# A minibinder against a bacterial aspartyl-tRNA amidotransferase

The starting design was a helical minibinder of 72 residues that laid its second and fourth helices against a largely helical surface of a bacterial aspartyl-tRNA amidotransferase.

Target sequence: MTLYQKIQDDMKTAMKEKNVETLSVLRLLWASLKNKAIDLKKELEDAEVISIIKSDAKKIEDALESFVAGERADLADKAKSELVILKKYLPAEMSDEDLESAVRKVLDELGQGNISGMGQAMGAVMEELRDQVDGKRVKVMIERLLKK

Starting design: GYEEAIRRARENPDADPIDLMLDFADVAAEEEVDPEELGEEAVERYSKAEGVSPEEAREWALSAYLAARRSQ

Computed backbone of the complex, before any changes:
């Protein structure tokens, strides 16, 4: 079963169960998917669906930051719930153990005496890991491994 | 508007019933149309496609209407 079909099935389930919150999130995602399928003139592959989910999640993350800065806890809580729903369809993020191993490997390749600051370390790690992990998690891990 | 959504549905018999239901729900929520007047054509197509009663399909359409209201 493709991810596109799973999202369609989950919308049907949400309608049947009267899960209005999930349905409200998935209907917007579905519109994005249908628009992309029309643009590409083909059925979407799982990678294309994942890319769209990440894009929609990024928009919600940006809105969440604004809601927090504006002290709109009600809107911030709604955005957090929406992110949980969307991220369910994404591949599992790296475990903390795997992230630690990957970051440690990159930092070892740079050499402890050659690391000039957080920016250099972040650049090297993000180039290696790219879309596999959130940059905020990477920053925290680098700080932890550099004994901060 | 709502009348235009009905016209588009009739002009596109191959439209996915879920898409029709969501489109009618969105328009109805924006224009504050009575949820009991949600697109009879979408309800019928969905009922046939999913093998559920029209009454059950209408309850699912109400869920879509509420979801559209929540997003606004």
């Amino acid at each position: 079963m493709t991810l596109y079909q799973k999202i369609q099935d989950d919308m049907k389930t949400a309608m049947k169960e009267k899960n209005v919150e999930t349905l409200s999130v998935l209907r917007l995602l579905w519109a994005s998917l249908k628009n992309k399928a029309i643009d590409l003139k083909k059925e979407l592959e799982d990678a294309e669906v994942i890319s769209i989910i990440k894009s929609d999640a990024k928009k919600i993350e940006d809105a969440l930051e604004s809601f927090v800065a504006g002290e709109r806890a009600d809107l911030a809580d709604k955005a957090k719930s929406e992110l949980v729903i969307l991220k369910k369809y994404l591949p599992a993020e790296m475990s903390d153990e795997d992230l630690e191993s990957a970051v440690r490997k990159v930092l070892d390749e740079l050499g402890q005496g050659n690391i000039s600051g957080m920016g250099q370390a972040m650049g090297a790690v993000m180039e290696e890991l790219r879309d596999q992990v959130d940059g905020k998690r990477v920053k925290v891990m680098i700080e932890r491994l550099l004994k901060k | 508007g709502y009348e235009e959504a009905i016209r588009r549905a009739r002009e596109n018999p191959d439209a996915d019933p879920i898409d029709l239901m969501l489109d009618f729900a969105d328009v109805a929520a924006e224009e504050e149309v009575d949820p009991e007047e949600l697109g009879e054509e979408a309800v019928e197509r969905y009922s046939k496609a999913e093998g559920v009663s029209p009454e059950e399909a209408r309850e699912w359409a109400l869920s879509a209407y509420l979801a559209a209201r929540r997003s606004q």

Target Met15 sat at the centre, surrounded by binder Ile18, Met21, Leu22, Trp60 and Ser63. Nearby, binder Leu66 and Ala67 covered target Val20, Leu23 and Ser24. Around the rim, binder Asp19, Asp26, Glu50 and Arg70 formed salt bridges with target Lys34, Arg27, Lys12 and Glu21, respectively.

All structures and binding effects here came from computation, not measurement. Each step edited the best design so far, called the reference.

## Step 1: S63G and A68M

The S63G/A68M variant was predicted to bind worse than the reference. Binder Ser63 had hydrogen-bonded to the backbone of target Met15, while binder Ala68 had only grazed target Arg27. The variant could not be placed reliably, so losing the serine hydroxyl was only one possible cause.

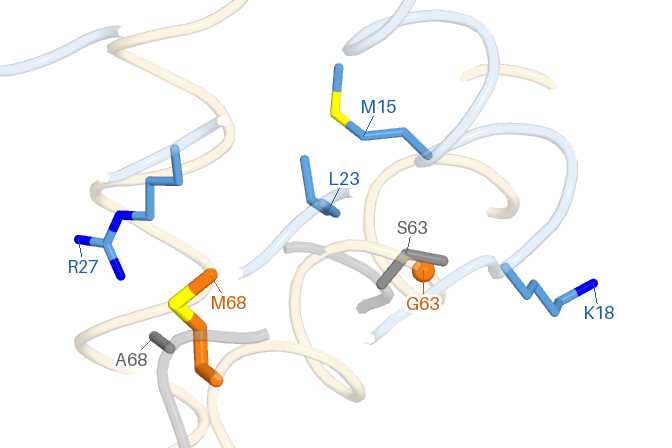
S63G and A68M near target Met15, Lys18, Leu23 and Arg27, with old side chains gray, new ones orange and target residues blue. Each close-up shows one of several predicted models, with close polar atoms joined by dashes; the discussion ignores those that don't recur across predictions.

## Step 2: D19N, E50T and L66Q

Under D19N, E50T and L66Q, predicted affinity went down. The edits removed the charges paired with target Lys34 and Lys12 and made the partner of target Val20 polar. Any of these might have hurt, and no dependable complex emerged to distinguish them.

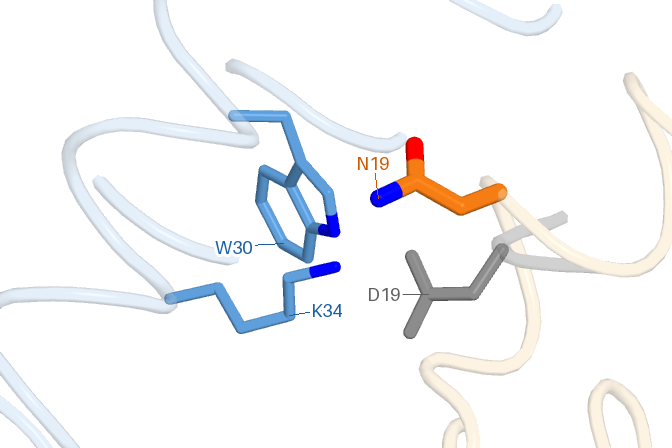
D19N beside target Trp30 and Lys34.

## Step 3: I18L and W60Y

I18L and W60Y yielded a binder modelled as tighter, which became the reference. Binder Leu18 kept target Gln8 and Met15 as neighbours but exchanged Met11 for Lys12. Binder Tyr60 preserved the tryptophan's contacts with target Met15 and Lys16, and binder Tyr46 now reached that methionine too. The pair may have improved the fit around it.

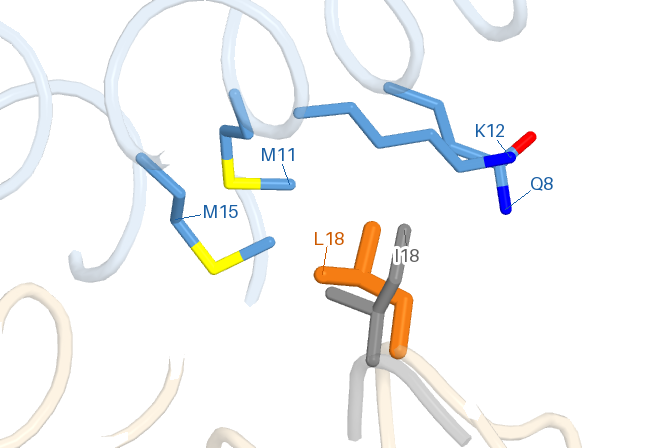
I18L among target Gln8, Met11, Lys12 and Met15.

## Step 4: L18I and S63G

The L18I/S63G variant was dropped, being expected to bind worse. Binder Ile18 touched the same residues as the leucine, but Gly63 lost the hydrogen bond and most of the packing with target Met15. Several other nonpolar contacts lapsed, and new ones, including a salt bridge to target Lys16, apparently did not compensate.

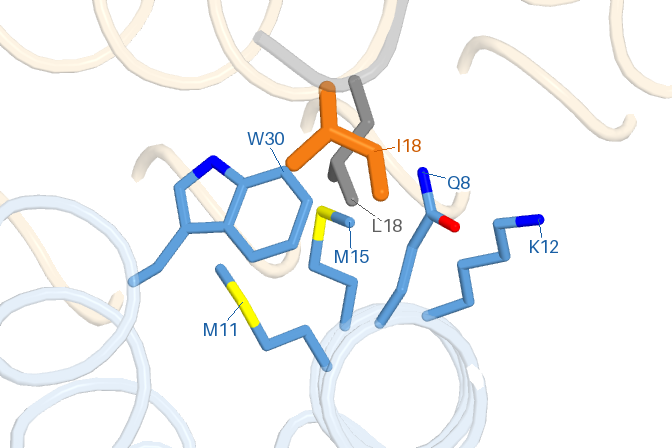
L18I among target Gln8, Met11, Lys12, Met15 and Trp30.

## Step 5: D16I, D26F and R70M

Affinity with D16I, D26F and R70M was estimated to be lower than the reference's. The hydrogen bond to target Gln8 and the salt bridges to target Arg27 and Glu21 disappeared. Binder Phe26 and Met70 still lay against those charged residues, and Met70 gained a backbone hydrogen bond with target Lys78, but these seemed poor substitutes for paired charges.

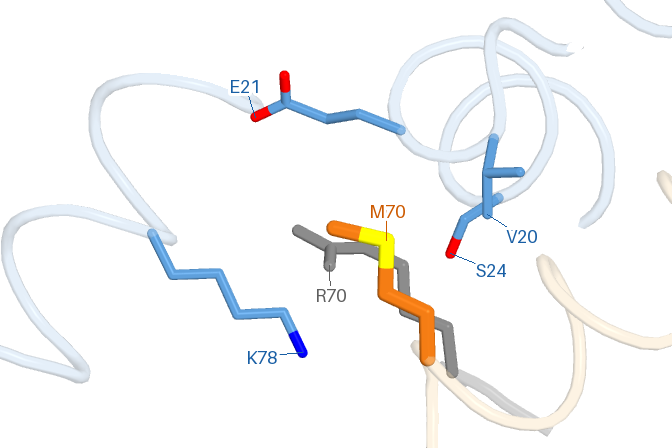
R70M near target Val20, Glu21, Ser24 and Lys78.

## Step 6: D16N and Y46W

Against the reference, the D16N/Y46W variant's computed binding was worse. Binder Trp46 reached target Lys12 as well as Met15, while binder Leu18 lost that lysine and met target Trp30. Binder Asn16 gave up the hydrogen bond to target Gln8. Either that loss or repacking around the larger ring could have been responsible.

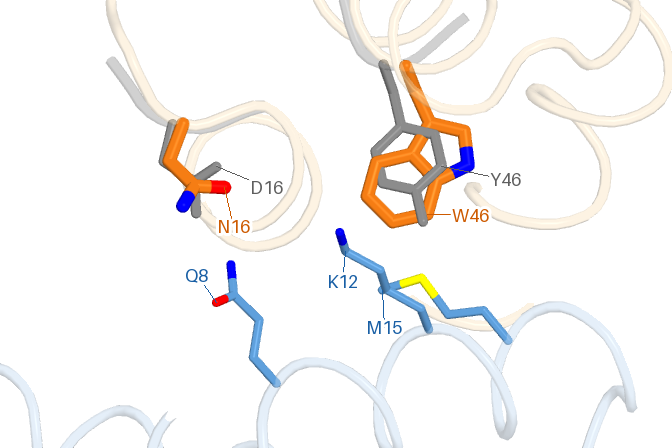
Y46W and D16N near target Gln8, Lys12 and Met15.

## Step 7: Y60F and A68F

With Y60F and A68F, predicted affinity fell sharply. Binder Tyr60 had rested on target Met15 and Lys16, and binder Ala68 had scarcely met target Arg27. Without a trustworthy model of the variant, the missing hydroxyl could not be separated from the added bulk.

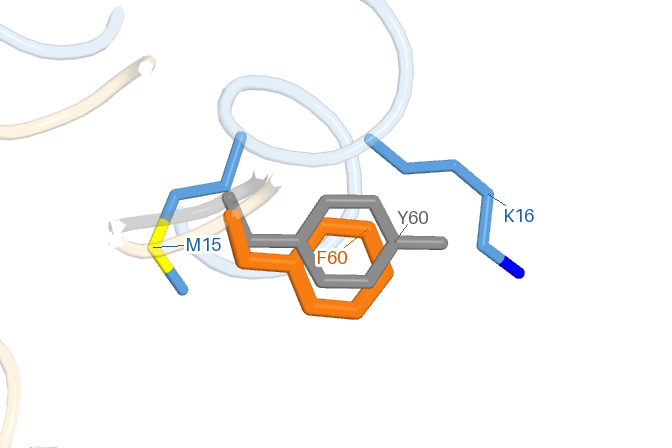
Y60F beside target Met15 and Lys16.

## Step 8: Y46F and R70V

Y46F and R70V produced a binder predicted to be looser. Binder Phe46 largely withdrew from target Met15. Binder Val70 touched target Val20 but could not replace the salt bridge to Glu21, a plausible cost. Binder Ser71 also lost a hydrogen bond to target Ser24.

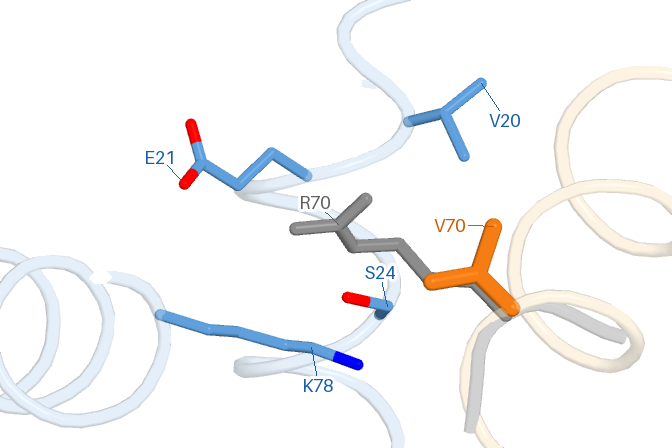
R70V near target Val20, Glu21, Ser24 and Lys78.

## Step 9: E59R and A67V

The E59R/A67V variant was set aside, with far worse predicted binding. Binder Glu59 had only brushed target Lys18, whereas binder Ala67 had nestled against target Leu23 and Ser24. A branched valine may have crowded that spot, although no reliable arrangement was found to show it.

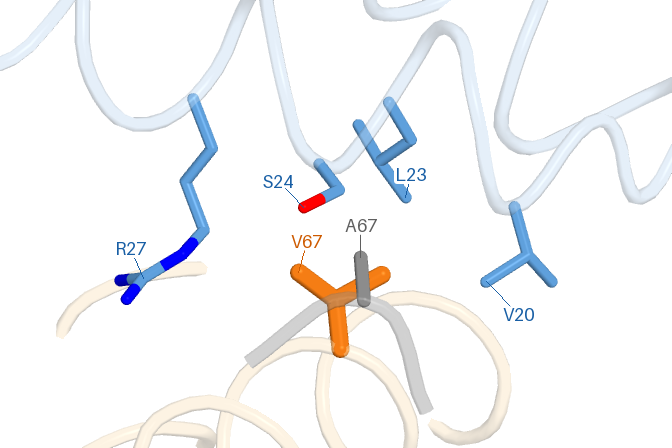
A67V near target Val20, Leu23, Ser24 and Arg27.

## Step 10: L18T and Y60F

The L18T/Y60F variant's computed affinity was below the reference's. Binder Phe60 retained the tyrosine's neighbours, but the smaller, polar Thr18 kept only target Lys12, losing Gln8 and Met15. Binder Asp16 also lost its hydrogen bond. Thinner hydrophobic cover over the methionine was a likely contributor.

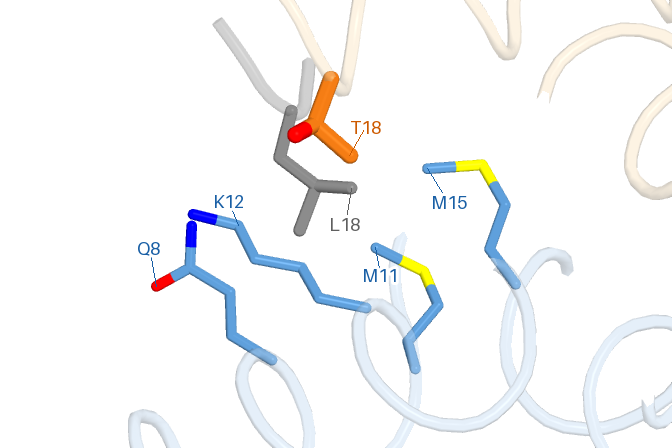
L18T among target Gln8, Met11, Lys12 and Met15.

## Step 11: L18F, D34P and S63I

The L18F/D34P/S63I variant was predicted to bind better and became the reference. Binder Phe18 added target Met11 and Trp30 to the leucine's contacts. Binder Ile63 traded the serine's hold on target Met15 for packing against target Lys18 and Val20, and backbone hydrogen bonds formed with target Ser24. Binder Pro34, in a loop, made no lasting target contact. Broader nonpolar packing may have outweighed the contacts lost, but no edit was tested alone.

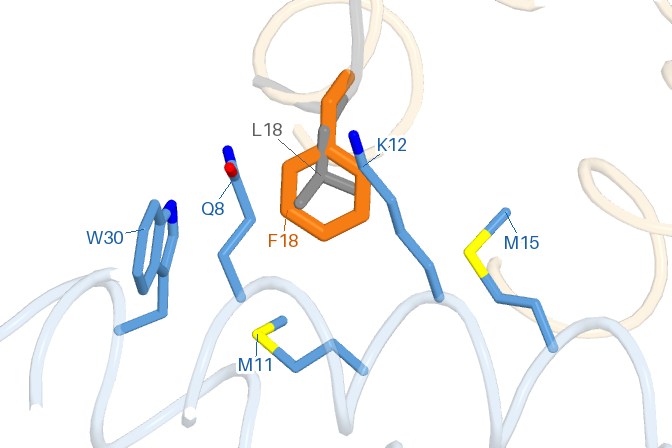
L18F among target Gln8, Met11, Lys12, Met15 and Trp30.

## Step 12: I63V, A67Q and S71L

Under I63V, A67Q and S71L, modelled affinity dropped steeply. Binder Val63 exchanged target Val20 for Met15. Binder Gln67 gained a hydrogen bond to target Arg27, but binder Leu71 forfeited those to target Ser24, and binder Leu66 left target Val20. The larger side chains may have unsettled the fourth helix.

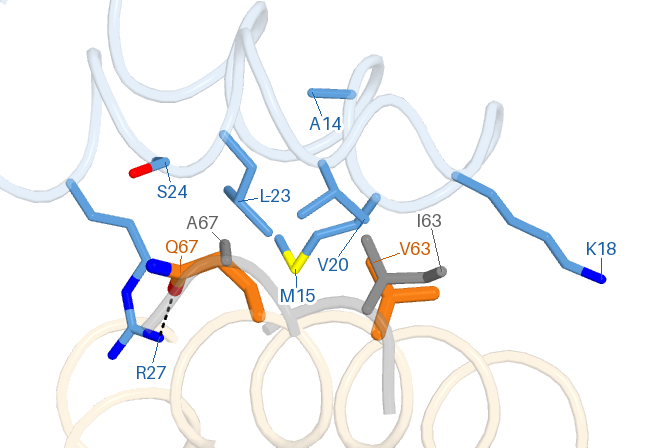
A67Q and I63V near target Met15, Lys18, Val20, Leu23, Ser24 and Arg27.

## Step 13: A68L, R70I and S71I

A68L, R70I and S71I gave a binder expected to be much looser. The edits removed the groups that had paired with target Glu21 and hydrogen-bonded to target Ser24. Hydrocarbon side chains probably suited this polar patch badly, though the variant's placement remained uncertain.

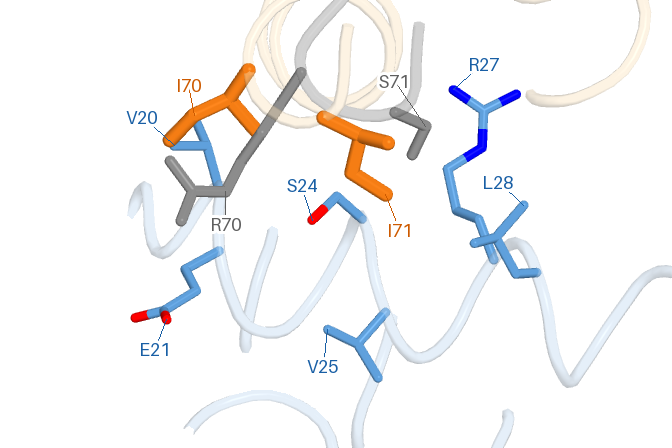
R70I and S71I near target Val20, Glu21, Ser24 and Arg27.

## Step 14: Y46P and I63R

The Y46P/I63R variant was discarded, its computed binding far worse. Binder Tyr46 had been only marginally in contact, but proline could have disrupted the third helix. Binder Arg63 would have brought positive charge beside target Lys18 and Val20, where isoleucine had fitted. No convincing complex was available to check either idea.

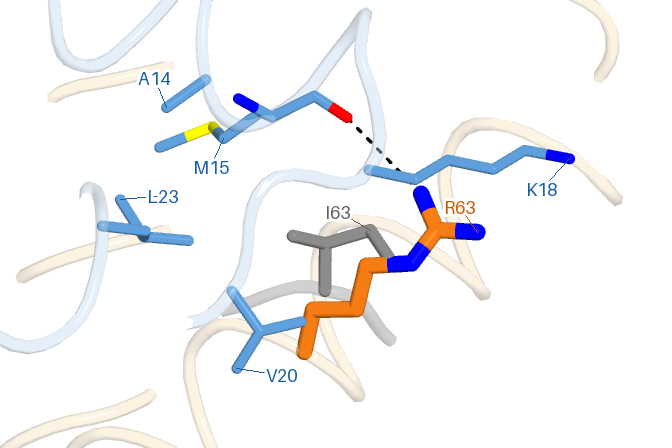
I63R near target Ala14, Met15, Lys18, Val20 and Leu23.

## Step 15: L66F and A67W

Affinity with L66F and A67W was estimated to be far below the reference's. Binder Leu66 and Ala67 had fitted against target Val20, Leu23 and Ser24. Aromatic rings probably exceeded the available room, although the variant had no well-defined bound position.

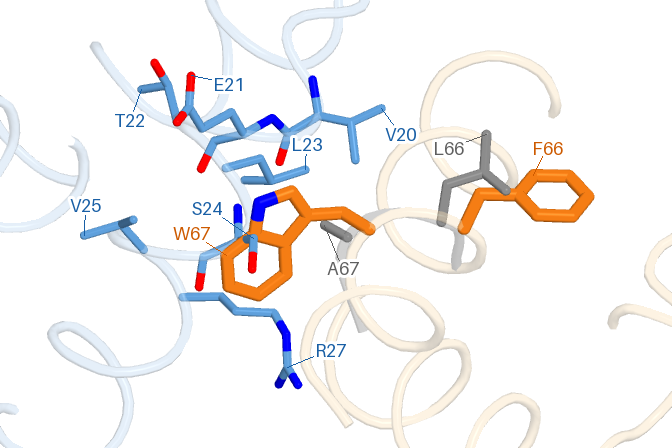
A67W and L66F, laid onto the earlier design's pose, near target Val20, Leu23, Ser24 and Arg27.

## Step 16: F18L and F24L

The F18L/F24L variant's predicted binding was better than the reference's, and both edits were kept. Binder Leu18 released target Trp30 but retained Gln8, Met11, Lys12 and Met15. Binder Met21 and Tyr46 closed onto target Met15, and binder Glu50 onto target Lys12. Binder position 24 had no steady target contact before or after, so any contribution was presumably indirect.

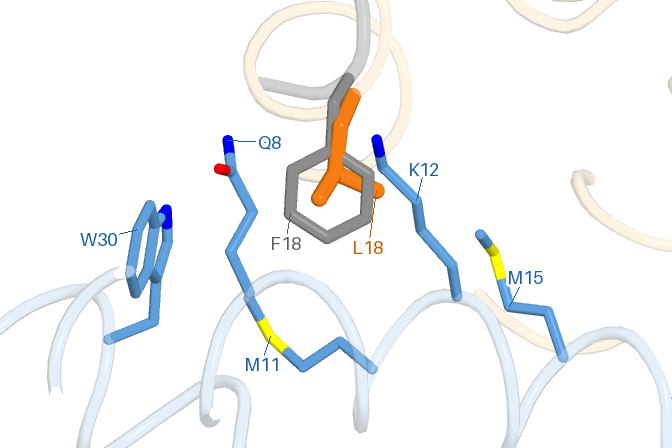
F18L among target Gln8, Met11, Lys12, Met15 and Trp30.

## The design with I18L, F24L, D34P, W60Y and S63I

Step 16 gave the best design overall, with a confidently modelled interface and far better predicted binding than the start.

Final design: GYEEAIRRARENPDADPLDLMLDLADVAAEEEVPPEELGEEAVERYSKAEGVSPEEAREYALIAYLAARRSQ

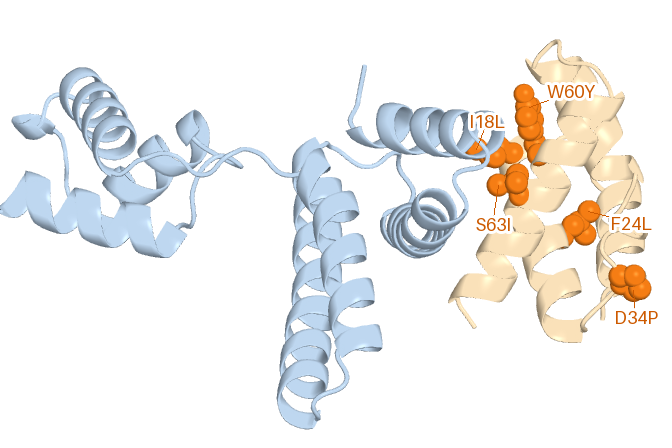
The whole final complex, with the target pale blue, the binder pale orange and side chains that differ from the start as orange spheres.

## What the target wanted

The predictions favored a hydrophobic enclosure for target Met15, built from binder Leu18, Met21, Tyr46, Tyr60 and Ile63 and flanked by Leu22 and Leu66. Leucine and phenylalanine at binder position 18 each appeared in improvements, whereas threonine did not. At the rim, they favored acidic binder residues at 19, 23, 26 and 50 facing target Lys34, Arg27 and Lys12, binder Arg70 facing target Glu21, and binder Ser71 bonding to target Ser24.

Because edits always came in groups, the cautions were inferences. On the binder, the predictions argued against anything larger than alanine at 67 or 68, glycine or arginine at 63, proline at helical position 46, and nonpolar replacements for the rim's charged and hydrogen-bonding side chains.